The starting design was an antibody Fv directed at a bacterial protein containing an antitoxin Xre/MbcA/ParS-like toxin-binding domain. All structures and binding effects described here were computed, and none was measured. Residues are numbered sequentially along each chain.

Target sequence: MGGLKGRDLANMLGVSPPTVTRWSKGEADPTIDKQTAMAQLRWVAARLGDFYAPDEVRLWLQSPHPQLDGMRPYDLIVDGRTRDVLEVIERLDSGVYL

Starting design: VH: QVQLQESGPGLVKPSETLSLTCTVSGFITDQDLLHWVRQAPGKGLEWLGVILGLEITHYNTPFTSRLTISVDTSKNQFSLKLSSVTAADTAVYYCARHIIDEFEHWGQGTLVTVSS VL: EIVLTQSPDFQSVTPKEKVTITCRASQSVSKYLHWYQQKPDQSPKLLIKHASTLESGIPSRFSGSGSGTDFTLTINSLEAEDAATYYCQQVYSDIKTFGQGTKLEIK

Modelled complex:
Amino acid sequence: MGGLKGRDLANMLGVSPPTVTRWSKGEADPTIDKQTAMAQLRWVAARLGDFYAPDEVRLWLQSPHPQLDGMRPYDLIVDGRTRDVLEVIERLDSGVYL
Amino acid sequence: QVQLQESGPGLVKPSETLSLTCTVSGFITDQDLLHWVRQAPGKGLEWLGVILGLEITHYNTPFTSRLTISVDTSKNQFSLKLSSVTAADTAVYYCARHIIDEFEHWGQGTLVTVSS
Amino acid sequence: EIVLTQSPDFQSVTPKEKVTITCRASQSVSKYLHWYQQKPDQSPKLLIKHASTLESGIPSRFSGSGSGTDFTLTINSLEAEDAATYYCQQVYSDIKTFGQGTKLEIK
């Protein structure tokens, strides 16, 4: 799934790994804010897959970035600032031609 | 310039633990993917494992019970321990470092012989 | 485990000729396949990442193609310094694997 694993999702969303497992099996539903963050994390991970291998995508999302004032991309996504993360990704895209 | 340097004993006795250290130039951070790879004499490359984000490890299946990879950021080092070695573990051992958006770097390799 | 099978195992080639090496994966690895060059008594050197992206500093005579299970490394106009063993590596899985290697010699 674009490099995101249940353990990584649990960490990024602030829930336990068994909770993510129950969601994937349909045994429980995430709250609306968790559903939104999870969807955006998966979408951003798919975009990063154009540039990085799956374990690199997971690391990219969880590491501080200077272009984001030292913030981690997953924190920004959870906080509703996915556009800031996408702008960084767009700069990677524009550099690929050459 | 040397970016990575493997160090450790060149000779290890059977049933003992092979222990190697890789010293990197600069600082190891949570953006690092740090790999160990080996190559038996006259054979191909064999990926052993990785530590990434300072603590997440993945080990190649045959080694899951014998292999430990760890990091010491205060020394800019990461280490390999392979327990219960046999002659089949004789190889050149390479460390490799990848920082996202930077070049991949490899050490020069160190030969470890497992012999009585 | 994802097994990578390279072909050929060995090839003796004349300078200036075009060389093609293939790598077949036992299951799809998308584009997450690298090519390495290893000269005798040297560490492996990354040539191509993600199937087709040439690493900086690598001569343009090297190229890669493929996706899924079938991948190709091409050397246009082989030079004497290209005598080496070439490996593919998949990085799709958390457990990385290498192909068995292809040795190129110059006639």

The Fv sat over a largely helical stretch of the target, from Gly49 to Pro64. Heavy Leu33 and Ile100 lay against target Glu56 and Leu59, while light Lys31, Tyr32 and His50 hydrogen-bonded to the target backbone. Light Asp94 and Lys96 supplied salt bridges. Each round made one change to the best design so far, called the reference.

## Round 1: Heavy Leu33

The first change put phenylalanine in place of heavy Leu33, a CDR-H1 residue resting against target Glu56 and Leu59. The variant ranked better and became the reference. The ring kept both contacts and reached target Asp55, although heavy Ile100 lost touch with target Leu59, and light Val91 with target Ala53. A broader nonpolar surface probably covered this helix more fully.

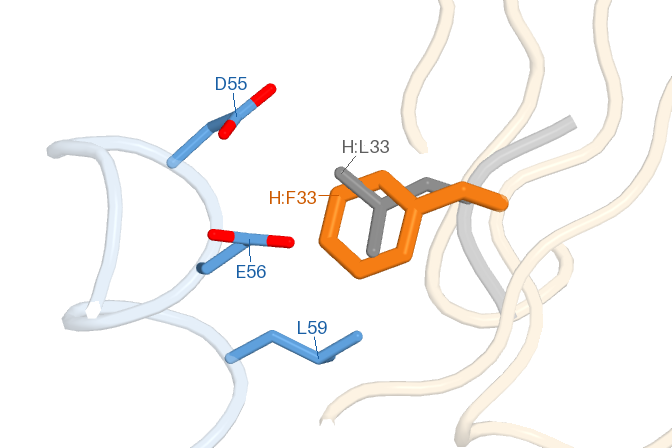
Phenylalanine (orange) in place of heavy Leu33 (gray), with target Asp55, Glu56 and Leu59 (blue). Each close-up shows one of several predicted models, with close polar atoms joined by dashes; the discussion ignores those that don't recur across predictions.

## Round 2: Heavy Phe33

Asparagine was tried in place of heavy Phe33, which covered target Asp55, Glu56 and Leu59. It came out far behind in the prediction. The Fv could not be placed reliably, perhaps because a small polar amide could not replace the ring's nonpolar surface.

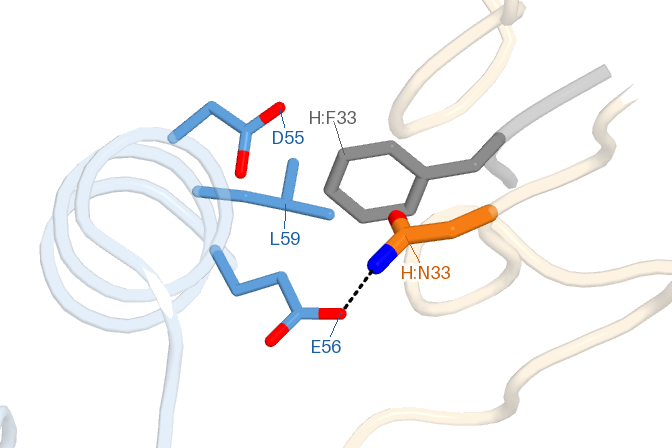
Asparagine in place of heavy Phe33, with target Asp55, Glu56 and Leu59.

## Round 3: Light Lys96

In CDR-L3, glutamine went in place of light Lys96, the salt-bridge partner of target Asp55. This variant was expected to be a much weaker binder, and its position on the target was uncertain. Glutamine is polar but neutral, which suggested that the positive charge mattered.

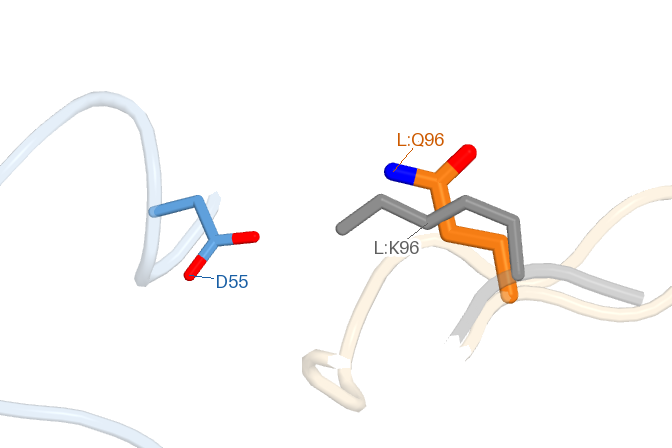
Glutamine in place of light Lys96, with target Asp55.

## Round 4: Light Tyr92

Light Tyr92, also in CDR-L3, only grazed target Met1 and Pro54. With tryptophan in its place, the design ranked about the same, and tyrosine stayed. The larger ring settled against target Met1, Gly2 and Pro54, but contact with a possibly mobile chain end seemed to add little.

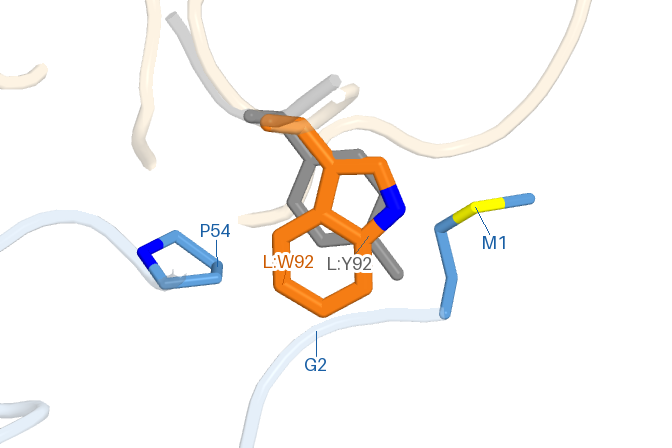
Tryptophan in place of light Tyr92, with target Met1, Gly2 and Pro54.

## Round 5: Heavy Ile28

Next came leucine in place of heavy Ile28, a CDR-H1 residue with no consistent target contact. The design ranked far worse and yielded no dependable binding arrangement. Target contacts did not explain this, though isoleucine's branching may have supported the loop's shape.

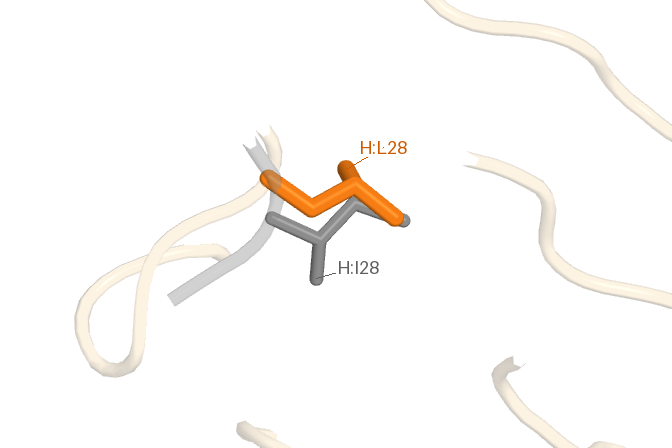
Leucine in place of heavy Ile28, with the old binder overlaid on the new pose and no target residue close enough to show.

## Round 6: Heavy Ile100

This round put tyrosine in place of heavy Ile100, which reached from CDR-H3 to target Tyr52, Glu56 and Trp60. It came out far behind in the prediction. Tyrosine kept those neighbours and added target Leu59, but the Fv shifted and heavy Asp101 lost its hold on target Tyr52. The ring was probably too bulky for the site.

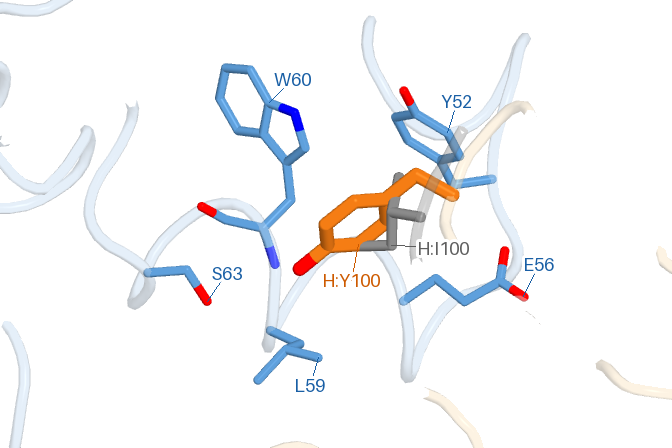
Tyrosine in place of heavy Ile100, with target Tyr52, Glu56, Leu59, Trp60 and Ser63.

## Round 7: Heavy Phe33

Histidine went in place of heavy Phe33, over target Asp55, Glu56 and Leu59. The result was expected to be a much weaker binder, and no trustworthy placement emerged. Histidine is aromatic but smaller and more polar, so a ring alone apparently did not suffice.

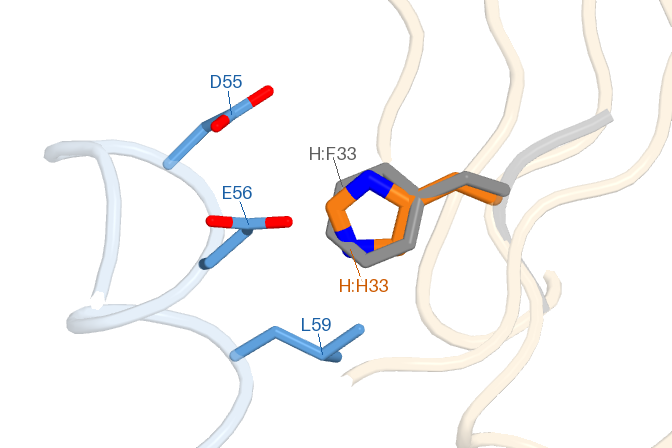
Histidine in place of heavy Phe33, with target Asp55, Glu56 and Leu59.

## Round 8: Heavy Asp101

Heavy Asp101 in CDR-H3 leaned on target Tyr52 and hydrogen-bonded to it. Glycine in its place ranked better and was carried forward.

Glycine merely brushed that tyrosine, and light Tyr32 lost contact with it. Meanwhile heavy His98 nestled against target Glu56, and heavy Ile100 traded target Glu56 for Leu59. Removing the side chain may have given the loop room to settle.

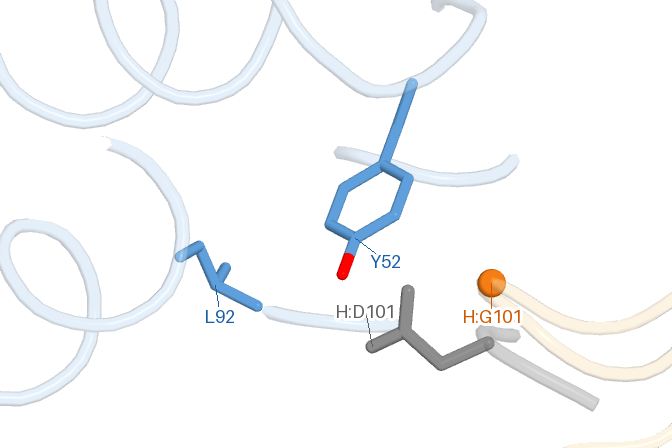
Glycine in place of heavy Asp101, with target Tyr52 and Leu92.

## Round 9: Heavy Ile28

Leucine in place of heavy Ile28, which still lacked a lasting target contact, was tested on the new reference. It ranked far worse. Leucine also stayed off the target, but the Fv moved. Heavy Asp30 and Gln31 reached target Pro66 and His65, respectively, while heavy Phe33 lost target Asp55 and heavy His98 lost target Glu56. This suggested an indirect effect through loop shape.

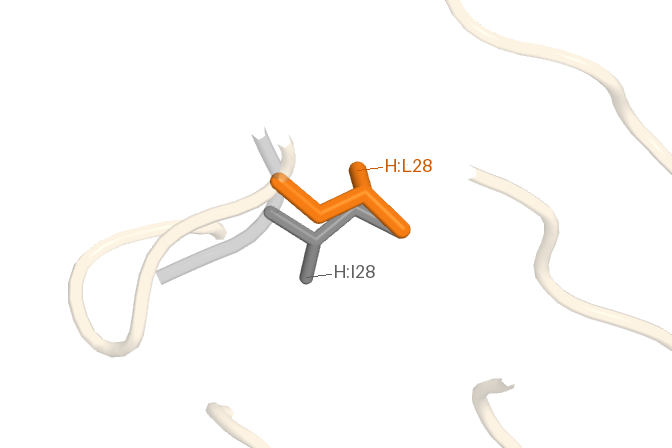
Leucine in place of heavy Ile28, with the old binder superimposed on the new pose and no target residue near enough to draw.

## Round 10: Heavy Leu52

In CDR-H2, threonine went in place of heavy Leu52, which by now lay against target Leu59. The variant came out ahead in the prediction and became the reference.

Threonine kept that contact. Heavy Gln31 gained hydrogen bonds to target Ser63 and His65, and heavy Asp30 met target Pro64, though heavy His98 sat less snugly against target Glu56. The smaller side chain may have let CDR-H1 fit this target loop better.

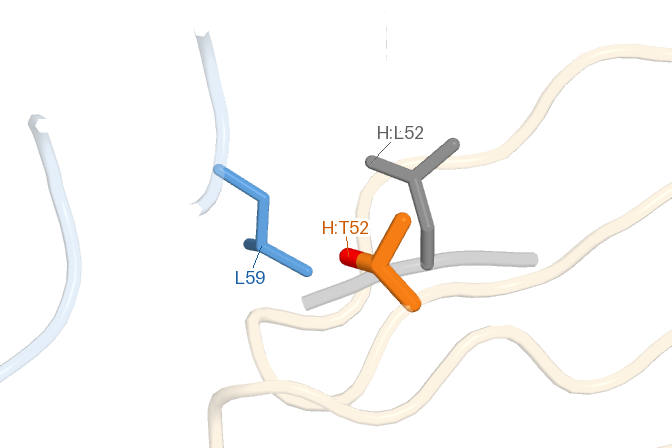
Threonine in place of heavy Leu52, with target Leu59.

## Round 11: Heavy His98

Glutamate was tried in place of heavy His98, a CDR-H3 residue hydrogen-bonded to target Glu56. The design was expected to be a weaker binder. The hydrogen bond gave way to neighbouring negative charges, which likely repelled each other.

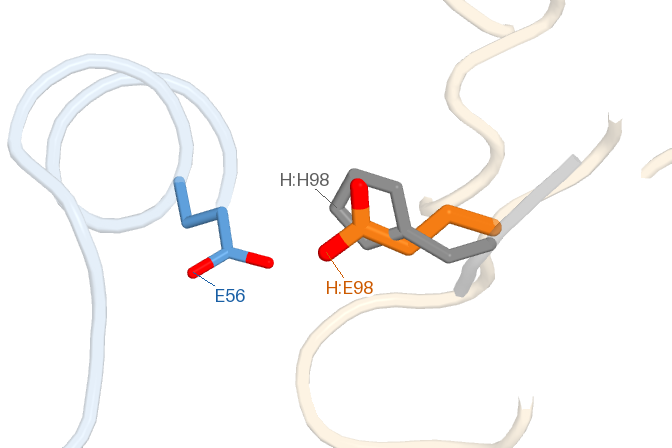
Glutamate in place of heavy His98, with target Glu56.

## Round 12: Heavy Leu54

Heavy Leu54 in CDR-H2 lay across target Leu59, Gln62 and Ser63. With glycine in its place, the design ranked worse. Those contacts disappeared, along with the hydrogen bond from heavy Gln31 to target Ser63. Leucine's bulk probably filled useful space here.

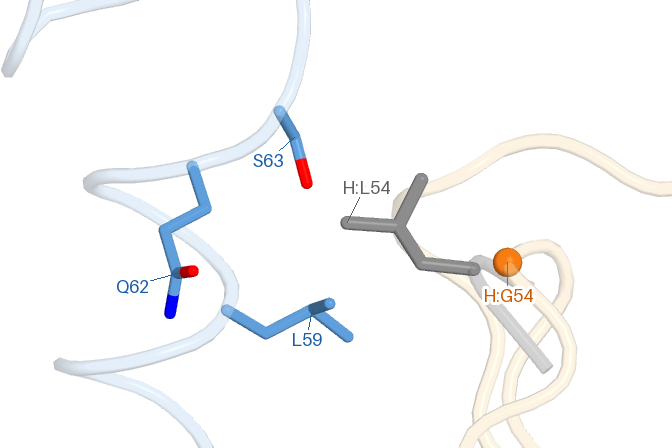
Glycine in place of heavy Leu54, with target Leu59, Gln62 and Ser63.

## Round 13: Light Asp94

Asparagine went in place of light Asp94 in CDR-L3, which formed salt bridges with target Lys5 and Arg58 but sat near the negative target Asp55. It came out behind in the prediction. The amide made only a hydrogen bond to target Arg58, so losing the salt bridges apparently outweighed any relief from repulsion.

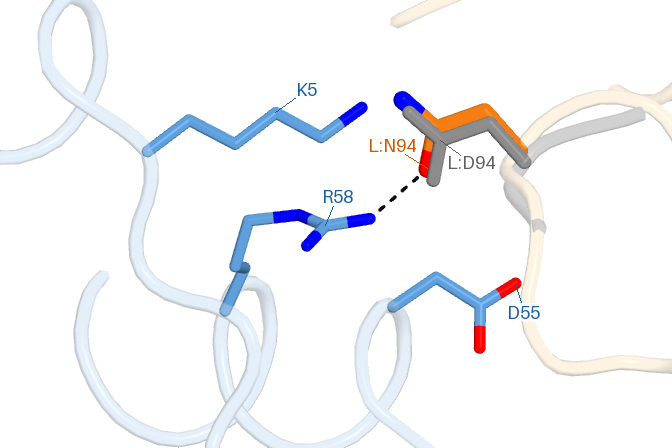
Asparagine in place of light Asp94, with target Lys5, Asp55 and Arg58.

## Round 14: Light Asp94

This change put tyrosine in place of light Asp94, the partner of target Lys5 and Arg58. The variant ranked far worse. Tyrosine lay against target Lys5, Arg7 and Arg58 and hydrogen-bonded to target Arg7 and Asp8, but that wider reach seemed a poor substitute for charge pairing.

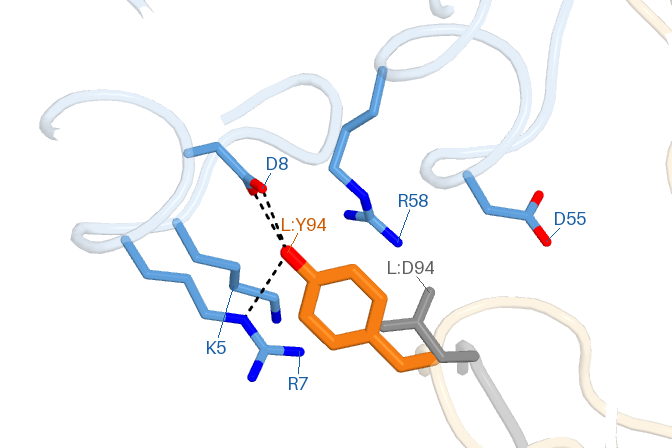
Tyrosine in place of light Asp94, with target Lys5, Arg7, Asp8, Asp55 and Arg58.

## Round 15: Heavy Gly101

Leucine was tried in place of heavy Gly101, which only skimmed target Tyr52 and Glu56. The result was expected to be a much weaker binder. Leucine pressed against target Tyr52, Leu92 and Tyr97, while heavy Gln31 lost its hydrogen bond to target Ser63. The loop probably benefited from glycine's small size or backbone freedom.

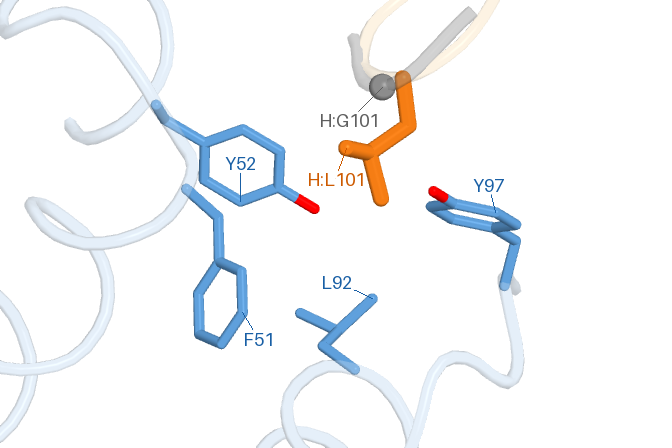
Leucine in place of heavy Gly101, with target Phe51, Tyr52, Leu92 and Tyr97.

## Round 16: Heavy Phe33

Asparagine in place of heavy Phe33 was tested on the current reference, where the ring still covered target Asp55, Glu56 and Leu59. It came out far behind in the prediction. Asparagine made only glancing contact with target Leu59, and the contacts around target Ser63 and Pro64 rearranged. Lost nonpolar surface was again the likely cause.

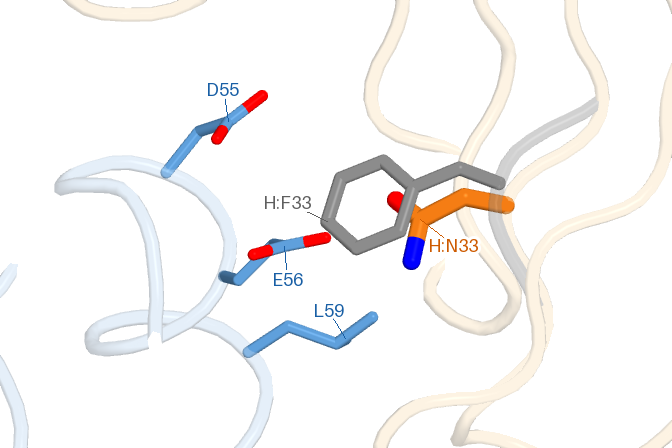
Asparagine in place of heavy Phe33, with target Asp55, Glu56 and Leu59.

## The best design and what the target wants

The best design carried heavy Phe33, Thr52 and Gly101, with the light chain unchanged. It ranked far better than the start, and its interface was predicted with moderate confidence.

Final design: VH: QVQLQESGPGLVKPSETLSLTCTVSGFITDQDFLHWVRQAPGKGLEWLGVITGLEITHYNTPFTSRLTISVDTSKNQFSLKLSSVTAADTAVYYCARHIIGEFEHWGQGTLVTVSS VL: EIVLTQSPDFQSVTPKEKVTITCRASQSVSKYLHWYQQKPDQSPKLLIKHASTLESGIPSRFSGSGSGTDFTLTINSLEAEDAATYYCQQVYSDIKTFGQGTKLEIK

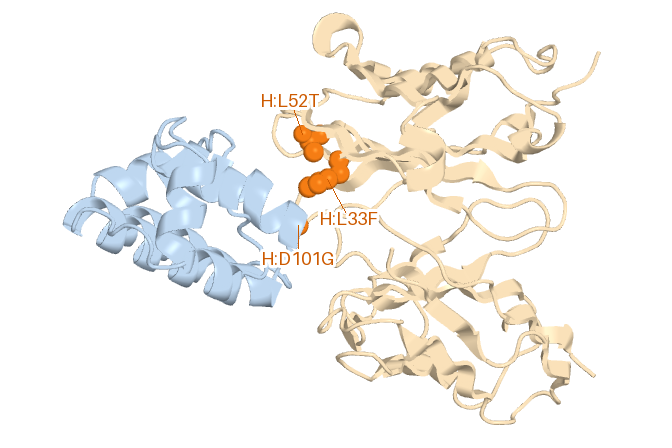
The final complex, with the target pale blue, the binder pale orange and side chains that differ from the start as orange spheres.

The predictions favored nonpolar cover for the target helix around Glu56 and Leu59, sized to each position: phenylalanine at heavy 33, leucine at heavy 54 and a compact isoleucine at heavy 100. Smaller residues did better nearby, with threonine at heavy 52 and glycine at heavy 101. They also favored complementary polar partners: light Asp94 for target Lys5 and Arg58, light Lys96 for target Asp55, and heavy His98 for target Glu56.

The predictions argued against neutralizing those salt bridges, facing target Glu56 with an acid, putting a polar residue at heavy 33, stripping the side chain from heavy 54, or adding bulk at heavy 100 or 101. They also favored keeping isoleucine at heavy 28, even though it lay off the target.